Substitutions in an antibody Fv against a bacterial cyclophilin TM1367-like protein

The starting design is an antibody Fv modelled against a bacterial cyclophilin TM1367-like domain-containing protein. All structures and binding effects here are computational predictions, not experimental measurements.

Target: MRKIVIRAGGVSIRAKLLDTPTAERIWAALPIEAAARTWGEEVYFDAPVSSAAEPDARVVVKPGDIAFWPDGDAIAIGFGPTPLSRTRGEIRLAGPSNVWAKALDDVRQLKCVHPGVAISIQEDG

Starting design: VH: QVQLVQSGAEVKKPGASVKVSCKAFGYTFDEHRVHWVRQAPGQGLEWVGWIFPMLDFTKYAQKFQGRVTMTRDTSISTAYMELSRLRSDDTAVYYCARLNEEGMYKMLDVWGQGTMVTVSS VL: DIQMTQSPSSVSASVGDRVTIACRASQDILKYLNWYQQRPGKAPQLLIYAASTLQSGVPSRFSGSGSGTDFTLTINSLQPEDFATYYCQQMYSAYSTFGGGTKLEIK

Folding the sequences together gives this model.
């Protein structure tokens, strides 16, 4: 089981990769460095890969889903409502996205991340 | 009718900046990326970048990174492209275009009329 | 990073001819390939998206084919109004790129 650590300022989120084409491309591109952007209760940032939308791409995700937005070549981690969310419990992304990893830590820790904060993704162990 | 209307021609000196506007009509501005594409006299199309108004999210071609800034004002459905530290080889017609989607596929289906930017000493 | 190479750079043909324009991507872009027509002094116009799907209002004499790295625009029974420059564009990456263009001149 492949694992990674996502660091955003002082926050660390461990995650396990799914067995998907998007996960393979991101794994092959590690380590990744980027700068955070925010959109409601979502942190997103550029990824140095491209991938087509997968058949199970979705707009609404669950807490702990770590997604890749093909339109923007960006990784997105929603941890609560975004400006498009229809209810307080819904994590709605800007467009169809490929879930490629699952967080092992509470993603609500990302609430303190501001735009411009340095992001890194590295293999875990 | 879906339409993009751009600001008028500009003449600038080297080293100056230019800001071109692109006003959208007939569609929900926030929901569609706006691309910027330029064309030097007698040359082909060159992609500059895009902005997604909903997210204020941008992508810029490597060549323009550090010199271009794309912004928008959603209250007046207008996208902007600002290019700084102008050089003579920035002389071009600058187009905005709306990105539309059909399933997973993306295309520039509506184009503005173009804005001529001339950079001369 | 994805380079798009068009060939030929120009072509002369007669009304009624069949014209084929090629576009090659530097990497696999699946079917994320568009074609645009630009008449002199005008903005480009979308002809084909998704490699082979005609945009609404485009005459059926235009067709597109290909996937992966090699793509073709075909104009059957060339008309005088088809005098223009044609561009391919990849939309696979968030960083789009255009081919260098093919100028079609009518004899």
């Amino acid at each position: 089981m492949r694992k990674i650590v996502i660091r955003a300022g002082g926050v660390s989120i461990r995650a396990k990769l799914l067995d998907t084409p998007t996960a393979e491309r991101i794994w092959a591109a590690l380590p990744i460095e980027a700068a955070a952007r925010t959109w409601g209760e979502e942190v997103y940032f550029d990824a140095p890969v491209s991938s087509a939308a997968e058949p199970d791409a979705r707009v609404v995700v669950k807490p702990g889903d770590i997604a890749f937005w093909p339109d923007g070549d960006a990784i997105a981690i929603g941890f609560g409502p975004t400006p498009l969310s229809r209810t307080r419990g819904e994590i709605r992304l800007a467009g169809p996205s490929n879930v490629w990893a699952k967080a092992l830590d509470d993603v609500r820790q990302l609430k303190c991340v501001h735009p411009g904060v340095a992001i890194s993704i590295q293999e875990d162990g | 009718q879906v339409q993009l209307v751009q600001s008028g021609a500009e003449v600038k000196k080297p080293g100056a900046s230019v800001k071109v506007s692109c006003k959208a009509f007939g569609y929900t501005f926030d929901e569609h990326r706006v691309h910027w594409v330029r064309q030097a006299p007698g040359q082909g199309l060159e992609w500059v970048g895009w902005i997604f108004p909903m997210l204020d999210f941008t992508k810029y071609a490597q060549k323009f990174q550090g010199r271009v800034t794309m912004t928008r004002d959603t209250s007046i459905s207008t996208a902007y492209m600002e290019l700084s530290r102008l050089r003579s080889d920035d002389t071009a017609v600058y187009y905005c275009a709306r990105l539309n989607e059909e399933g997973m596929y993306k295309m520039l289906d509506v184009w503005g009329q173009g804005t001529m930017v001339t950079v001369s000493s | 990073d994805i380079q798009m190479t068009q060939s030929p750079s120009s072509v002369s043909a007669s009304v009624g001819d069949r014209v084929t324009i090629a576009c090659r991507a530097s990497q696999d872009i699946l079917k994320y390939l568009n074609w645009y027509q630009q008449r002199p002094g005008k903005a480009p116009q979308l002809l084909i998206y998704a490699a082979s799907t005609l945009q609404s209002g485009v005459p059926s004499r235009f067709s597109g084919s290909g996937s992966g790295t090699d793509f073709t625009l075909t104009i059957n029974s060339l008309q005088p109004e088809d005098f223009a420059t044609y561009y391919c564009q990849q939309m696979y990456s968030a960083y789009s790129t255009f081919g260098g263009g093919t100028k079609l001149e009518i004899k």

Residues are numbered sequentially along each chain. Heavy CDR-H2 lies across the target's strand residues R37, W39, Y44, D46 and W69. Nearby, target D71 and G72 sit in a short helix, where heavy R33 and K106 form salt bridges with D71. The light chain reaches target R25, S50, A52, G72 and D73. Each mutant is made from and compared with the best design so far, called the reference.

1. Heavy F57→L replaces a CDR-H2 ring that rests against target R37, Y44, W69 and G72. The substitution is predicted to weaken binding greatly. The mutant cannot be placed reliably on the target, perhaps because leucine covers less surface than the ring and offers no polar interaction in return.

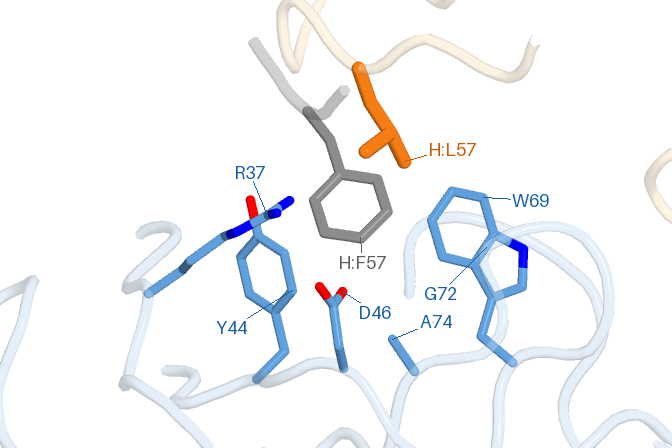
Heavy F57→L, with the old side chain in gray, the new one in orange and target residues, including R37, Y44 and W69, in blue. Here and below, any dashes link polar atoms that lie close in one sampled model; a bond that most other predictions lack is treated as absent in the text.

2. Heavy F57→K exchanges the same ring, with its packing around target Y44 and W69, for a flexible, positive side chain. This mutant is predicted to bind more tightly and becomes the reference. Lysine still touches W69 and G72, and adds a salt bridge to target D46 and a hydrogen bond to the G72 backbone. The pose shifts, and heavy K59 trades its salt bridge with target D46 for one with D73. Pairing both acids while keeping some packing probably explains the gain.

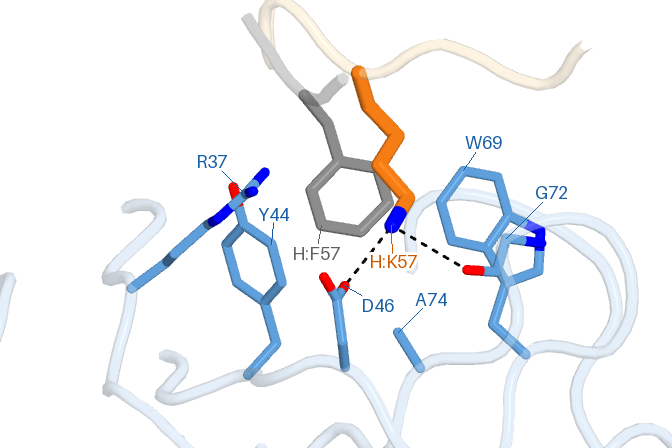
Heavy F57→K beside target D46, W69 and G72.

3. Heavy R33→D reverses the charge of a CDR-H1 residue that forms a salt bridge with target D71. It is predicted to destabilize the complex severely. No dependable pose emerges, plausibly because an attraction to D71 becomes a repulsion.

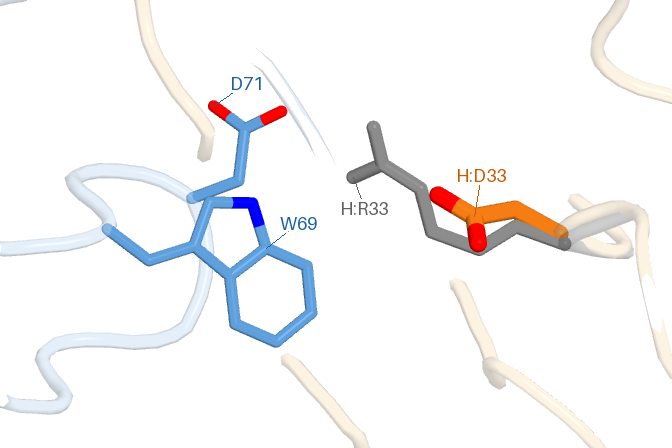
Heavy R33→D, laid onto the reference pose, with target W69 and D71.

4. Heavy G103→F adds a ring at a CDR-H3 position with no consistent target contact. Predicted binding is essentially unchanged, so glycine stays. The ring only grazes target P96, apparently burying too little surface to matter.

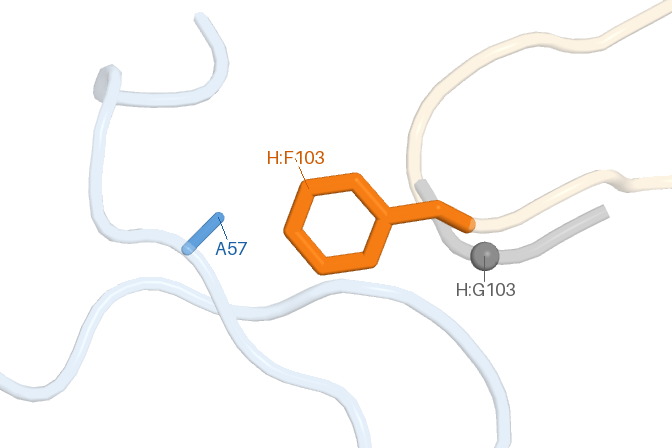
Heavy G103→F near target A57.

5. Heavy M104→V shortens a CDR-H3 side chain lying against target loop residues A57 and P96. The substitution is predicted to strengthen binding and is carried forward. Valine keeps the P96 contact, and light L30 now meets target P55. A compact, less flexible side chain may let these loops settle together more easily.

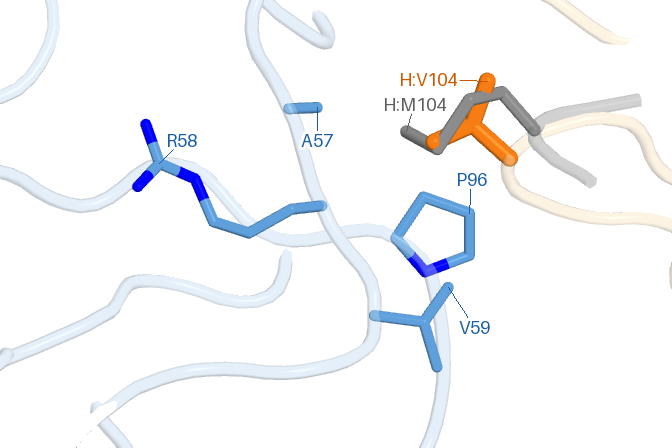
Heavy M104→V among target A57, R58, V59 and P96.

6. Light Y92→W enlarges a CDR-L3 ring that, in the reference, rests on target A52. It is expected to hurt badly. Tryptophan spreads over target S50, S51 and A52, while heavy K59 loses a hydrogen bond to the target's D71 backbone. The extra bulk may nudge the Fv out of position, so touching more residues need not mean fitting better.

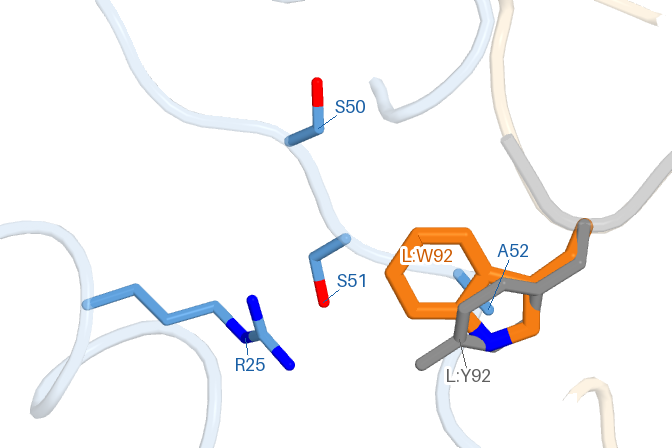
Light Y92→W with target R25, S50, S51 and A52, the old binder laid onto the new pose.

7. Heavy E31→V puts a hydrophobic residue in place of a CDR-H1 acid that touches target L84. The mutant is predicted to bind more weakly. Valine still touches L84, so local packing does not explain the result, though heavy K59 again loses its hydrogen bond to target D71.

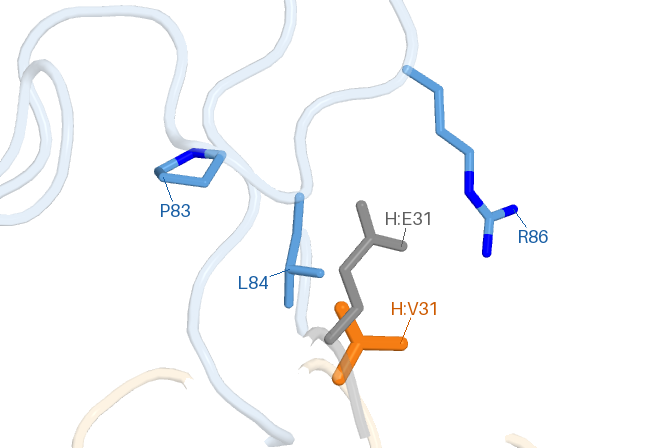
Heavy E31→V near target P83, L84 and R86.

8. Light L30→Y changes the CDR-L1 residue that lies on target P55. It is expected neither to help nor to hurt, and leucine is kept. Tyrosine meets the same proline, suggesting that either side chain covers this small patch adequately.

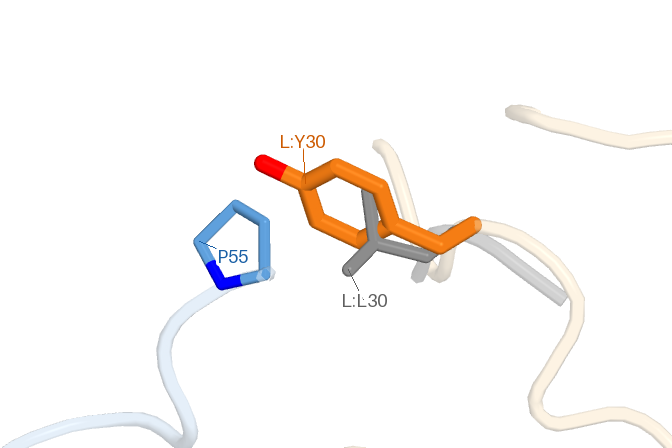
Light L30→Y beside target P55.

9. Heavy M54→F places a ring where a CDR-H2 methionine nestles against target W39 and P83. This is predicted to weaken binding. Phenylalanine keeps both partners, but the hydrogen bond from heavy K59 to target D71 disappears. A rigid ring may adapt to this surface less well than methionine.

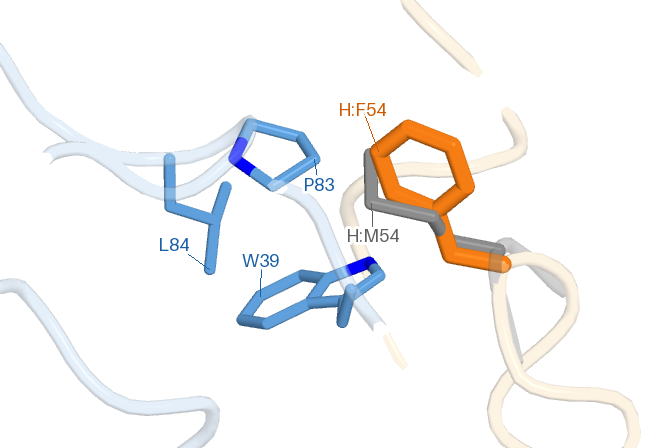
Heavy M54→F with target W39, P83 and L84.

10. Heavy R33→M keeps a long side chain but removes the charge that pairs with target D71. The substitution is predicted to destabilize the complex. Methionine touches target W69 and D71 without a salt bridge, the pose shifts, several CDR-H2 contacts are lost, and acidic heavy E101 comes close to D71. Together with the aspartate mutant, this suggests that the positive charge matters here.

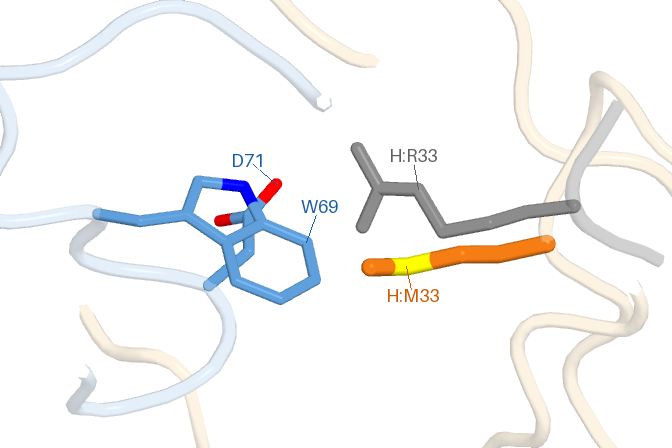
Heavy R33→M beside target W69 and D71.

11. Light A94→R lengthens a small CDR-L3 residue that touches target D71. The mutant is predicted to bind about as tightly as the reference and is not adopted. Arginine forms a salt bridge with target D73 and a hydrogen bond to S50. These gains may be offset by the cost of ordering a long side chain and by heavy K59 losing its bond to the D71 backbone.

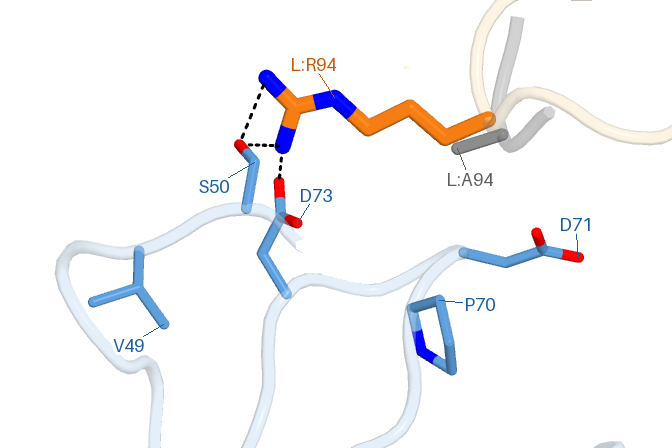
Light A94→R with target S50, D71 and D73.

12. Light Y92→H puts a smaller polar ring where tyrosine contacts target A52. It is predicted to strengthen binding greatly, and this mutant becomes the reference. Histidine makes a hydrogen bond to the backbone of target A53. Given the tryptophan result, this loop seems to suit a compact, well-placed polar group better than a broad ring.

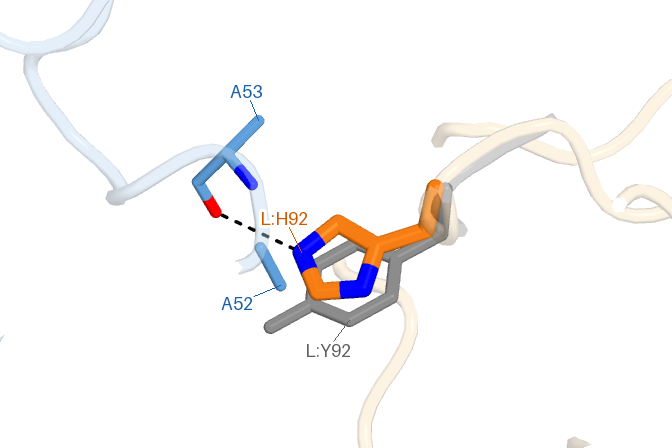
Light Y92→H beside target A52 and A53.

13. Light A94→V adds a branch to the alanine next to target D71. The mutant is predicted to bind far more weakly. Valine still touches D71, but contacts rearrange elsewhere: heavy W50 leaves target W69, heavy V104 leaves target R58, and heavy K59 loses its backbone hydrogen bond. Since arginine is tolerated, the likely problem is bulk close to the main chain, which cannot bend away.

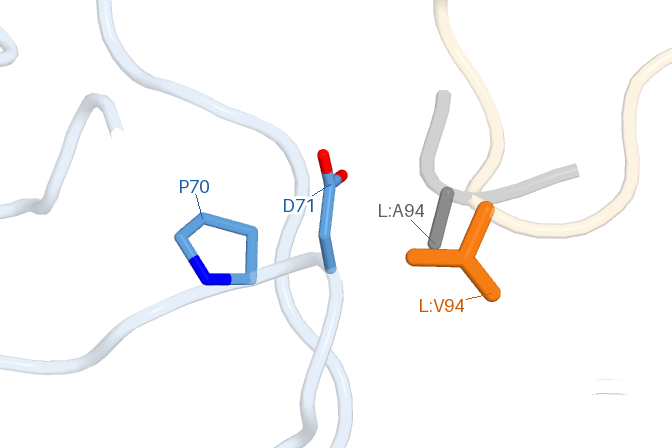
Light A94→V beside target P70 and D71.

14. Heavy G103→L adds an aliphatic side chain where glycine only brushes target V59. Predicted binding stays about level, and the reference stands. Leucine makes the same marginal contact, so, like phenylalanine, it probably finds little to pack against.

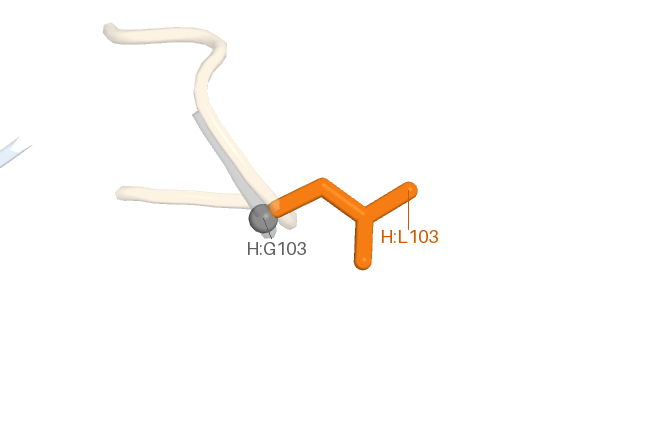
Heavy G103→L, with no target residue close enough to be drawn.

15. Heavy W50→N swaps a large CDR-H2 ring, seated against target W69 and D71, for a small amide. This is expected to hurt severely. The mutant has no reliable modelled pose, which suggests that the ring supplies central packing that asparagine cannot replace.

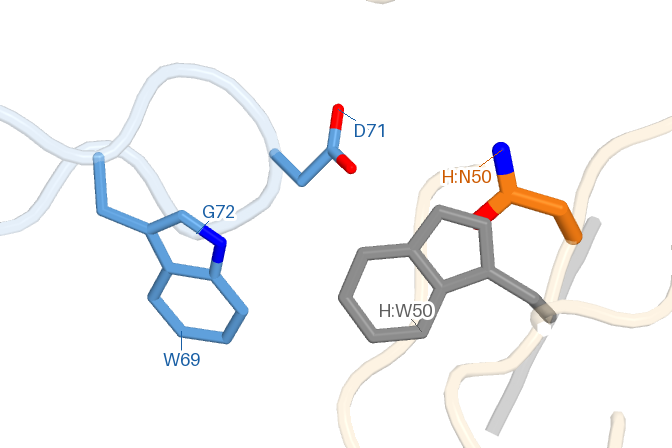
Heavy W50→N with target W69, D71 and G72.

16. Heavy K106→W replaces the CDR-H3 lysine that forms a salt bridge with target D71. It is predicted to destabilize the complex greatly. The Fv takes a different pose, with tryptophan against target S50, S51 and A52. Lost charge and added bulk may both contribute, and this mutant cannot separate them.

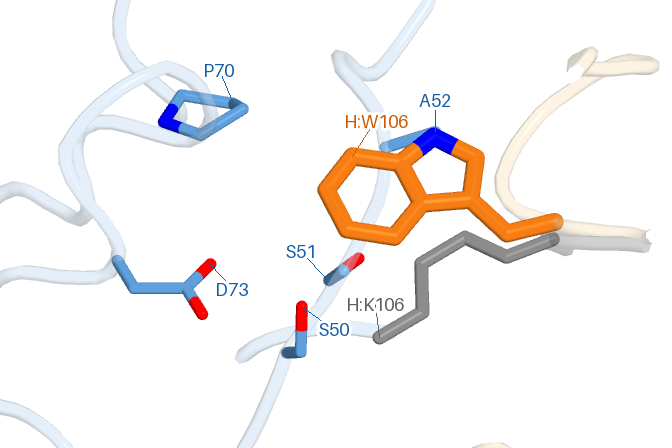
Heavy K106→W with target S50, S51 and A52, the old binder laid onto the new pose.

17. Heavy M54→Y brings a hydroxyl-bearing ring to the methionine's place against target W39 and P83. The mutant is predicted to bind more weakly. Both contacts persist and heavy L55 even gains one with target Y44, so the contacts offer no clear cause. As with phenylalanine, the ring's shape or stiffness may be responsible.

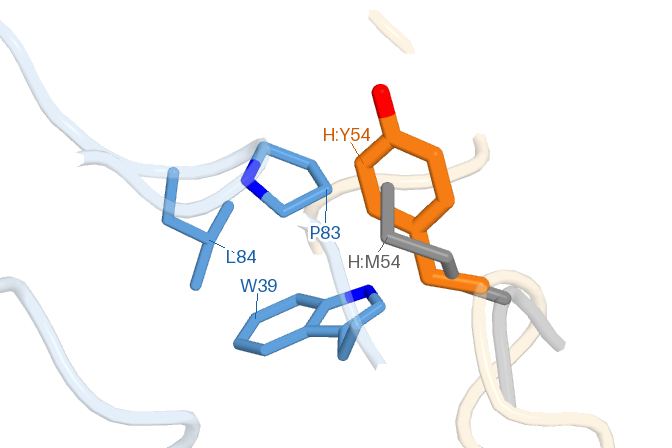
Heavy M54→Y with target W39, P83 and L84.

The best design overall is mutant 12, which carries heavy F57→K, heavy M104→V and light Y92→H. It is predicted to bind far more tightly than the starting design, and its interface is modelled with confidence.

Final design: VH: QVQLVQSGAEVKKPGASVKVSCKAFGYTFDEHRVHWVRQAPGQGLEWVGWIFPMLDKTKYAQKFQGRVTMTRDTSISTAYMELSRLRSDDTAVYYCARLNEEGVYKMLDVWGQGTMVTVSS VL: DIQMTQSPSSVSASVGDRVTIACRASQDILKYLNWYQQRPGKAPQLLIYAASTLQSGVPSRFSGSGSGTDFTLTINSLQPEDFATYYCQQMHSAYSTFGGGTKLEIK

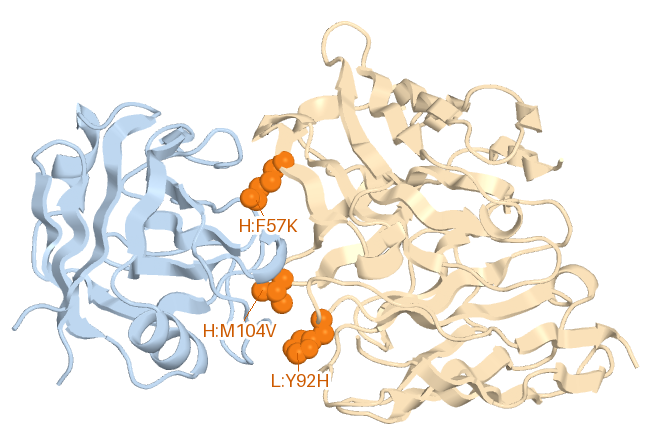
The whole final complex, with the target in pale blue, the binder in pale orange and side chains that differ from the start as orange spheres.

Against this target, the predictions favor positive side chains facing the acidic residues: heavy R33 and K106 at target D71, heavy K57 at D46, and heavy K59 at D73. They also favor hydrophobic packing matched in shape, with a large ring at heavy 50 on target W69, flexible methionine at heavy 54 on W39 and P83, and compact valine at heavy 104 on R58 and P96. At light 92, they prefer a small polar ring that hydrogen bonds to the target's A53 backbone.

The changes they disfavor are removing positive charge near target D71, replacing heavy W50 with a small polar residue, and placing leucine at heavy 57, rings at heavy 54, tryptophan at light 92, or valine at light 94 or heavy 31. Larger side chains at heavy 103 and light 30 are expected to be tolerated but to add little.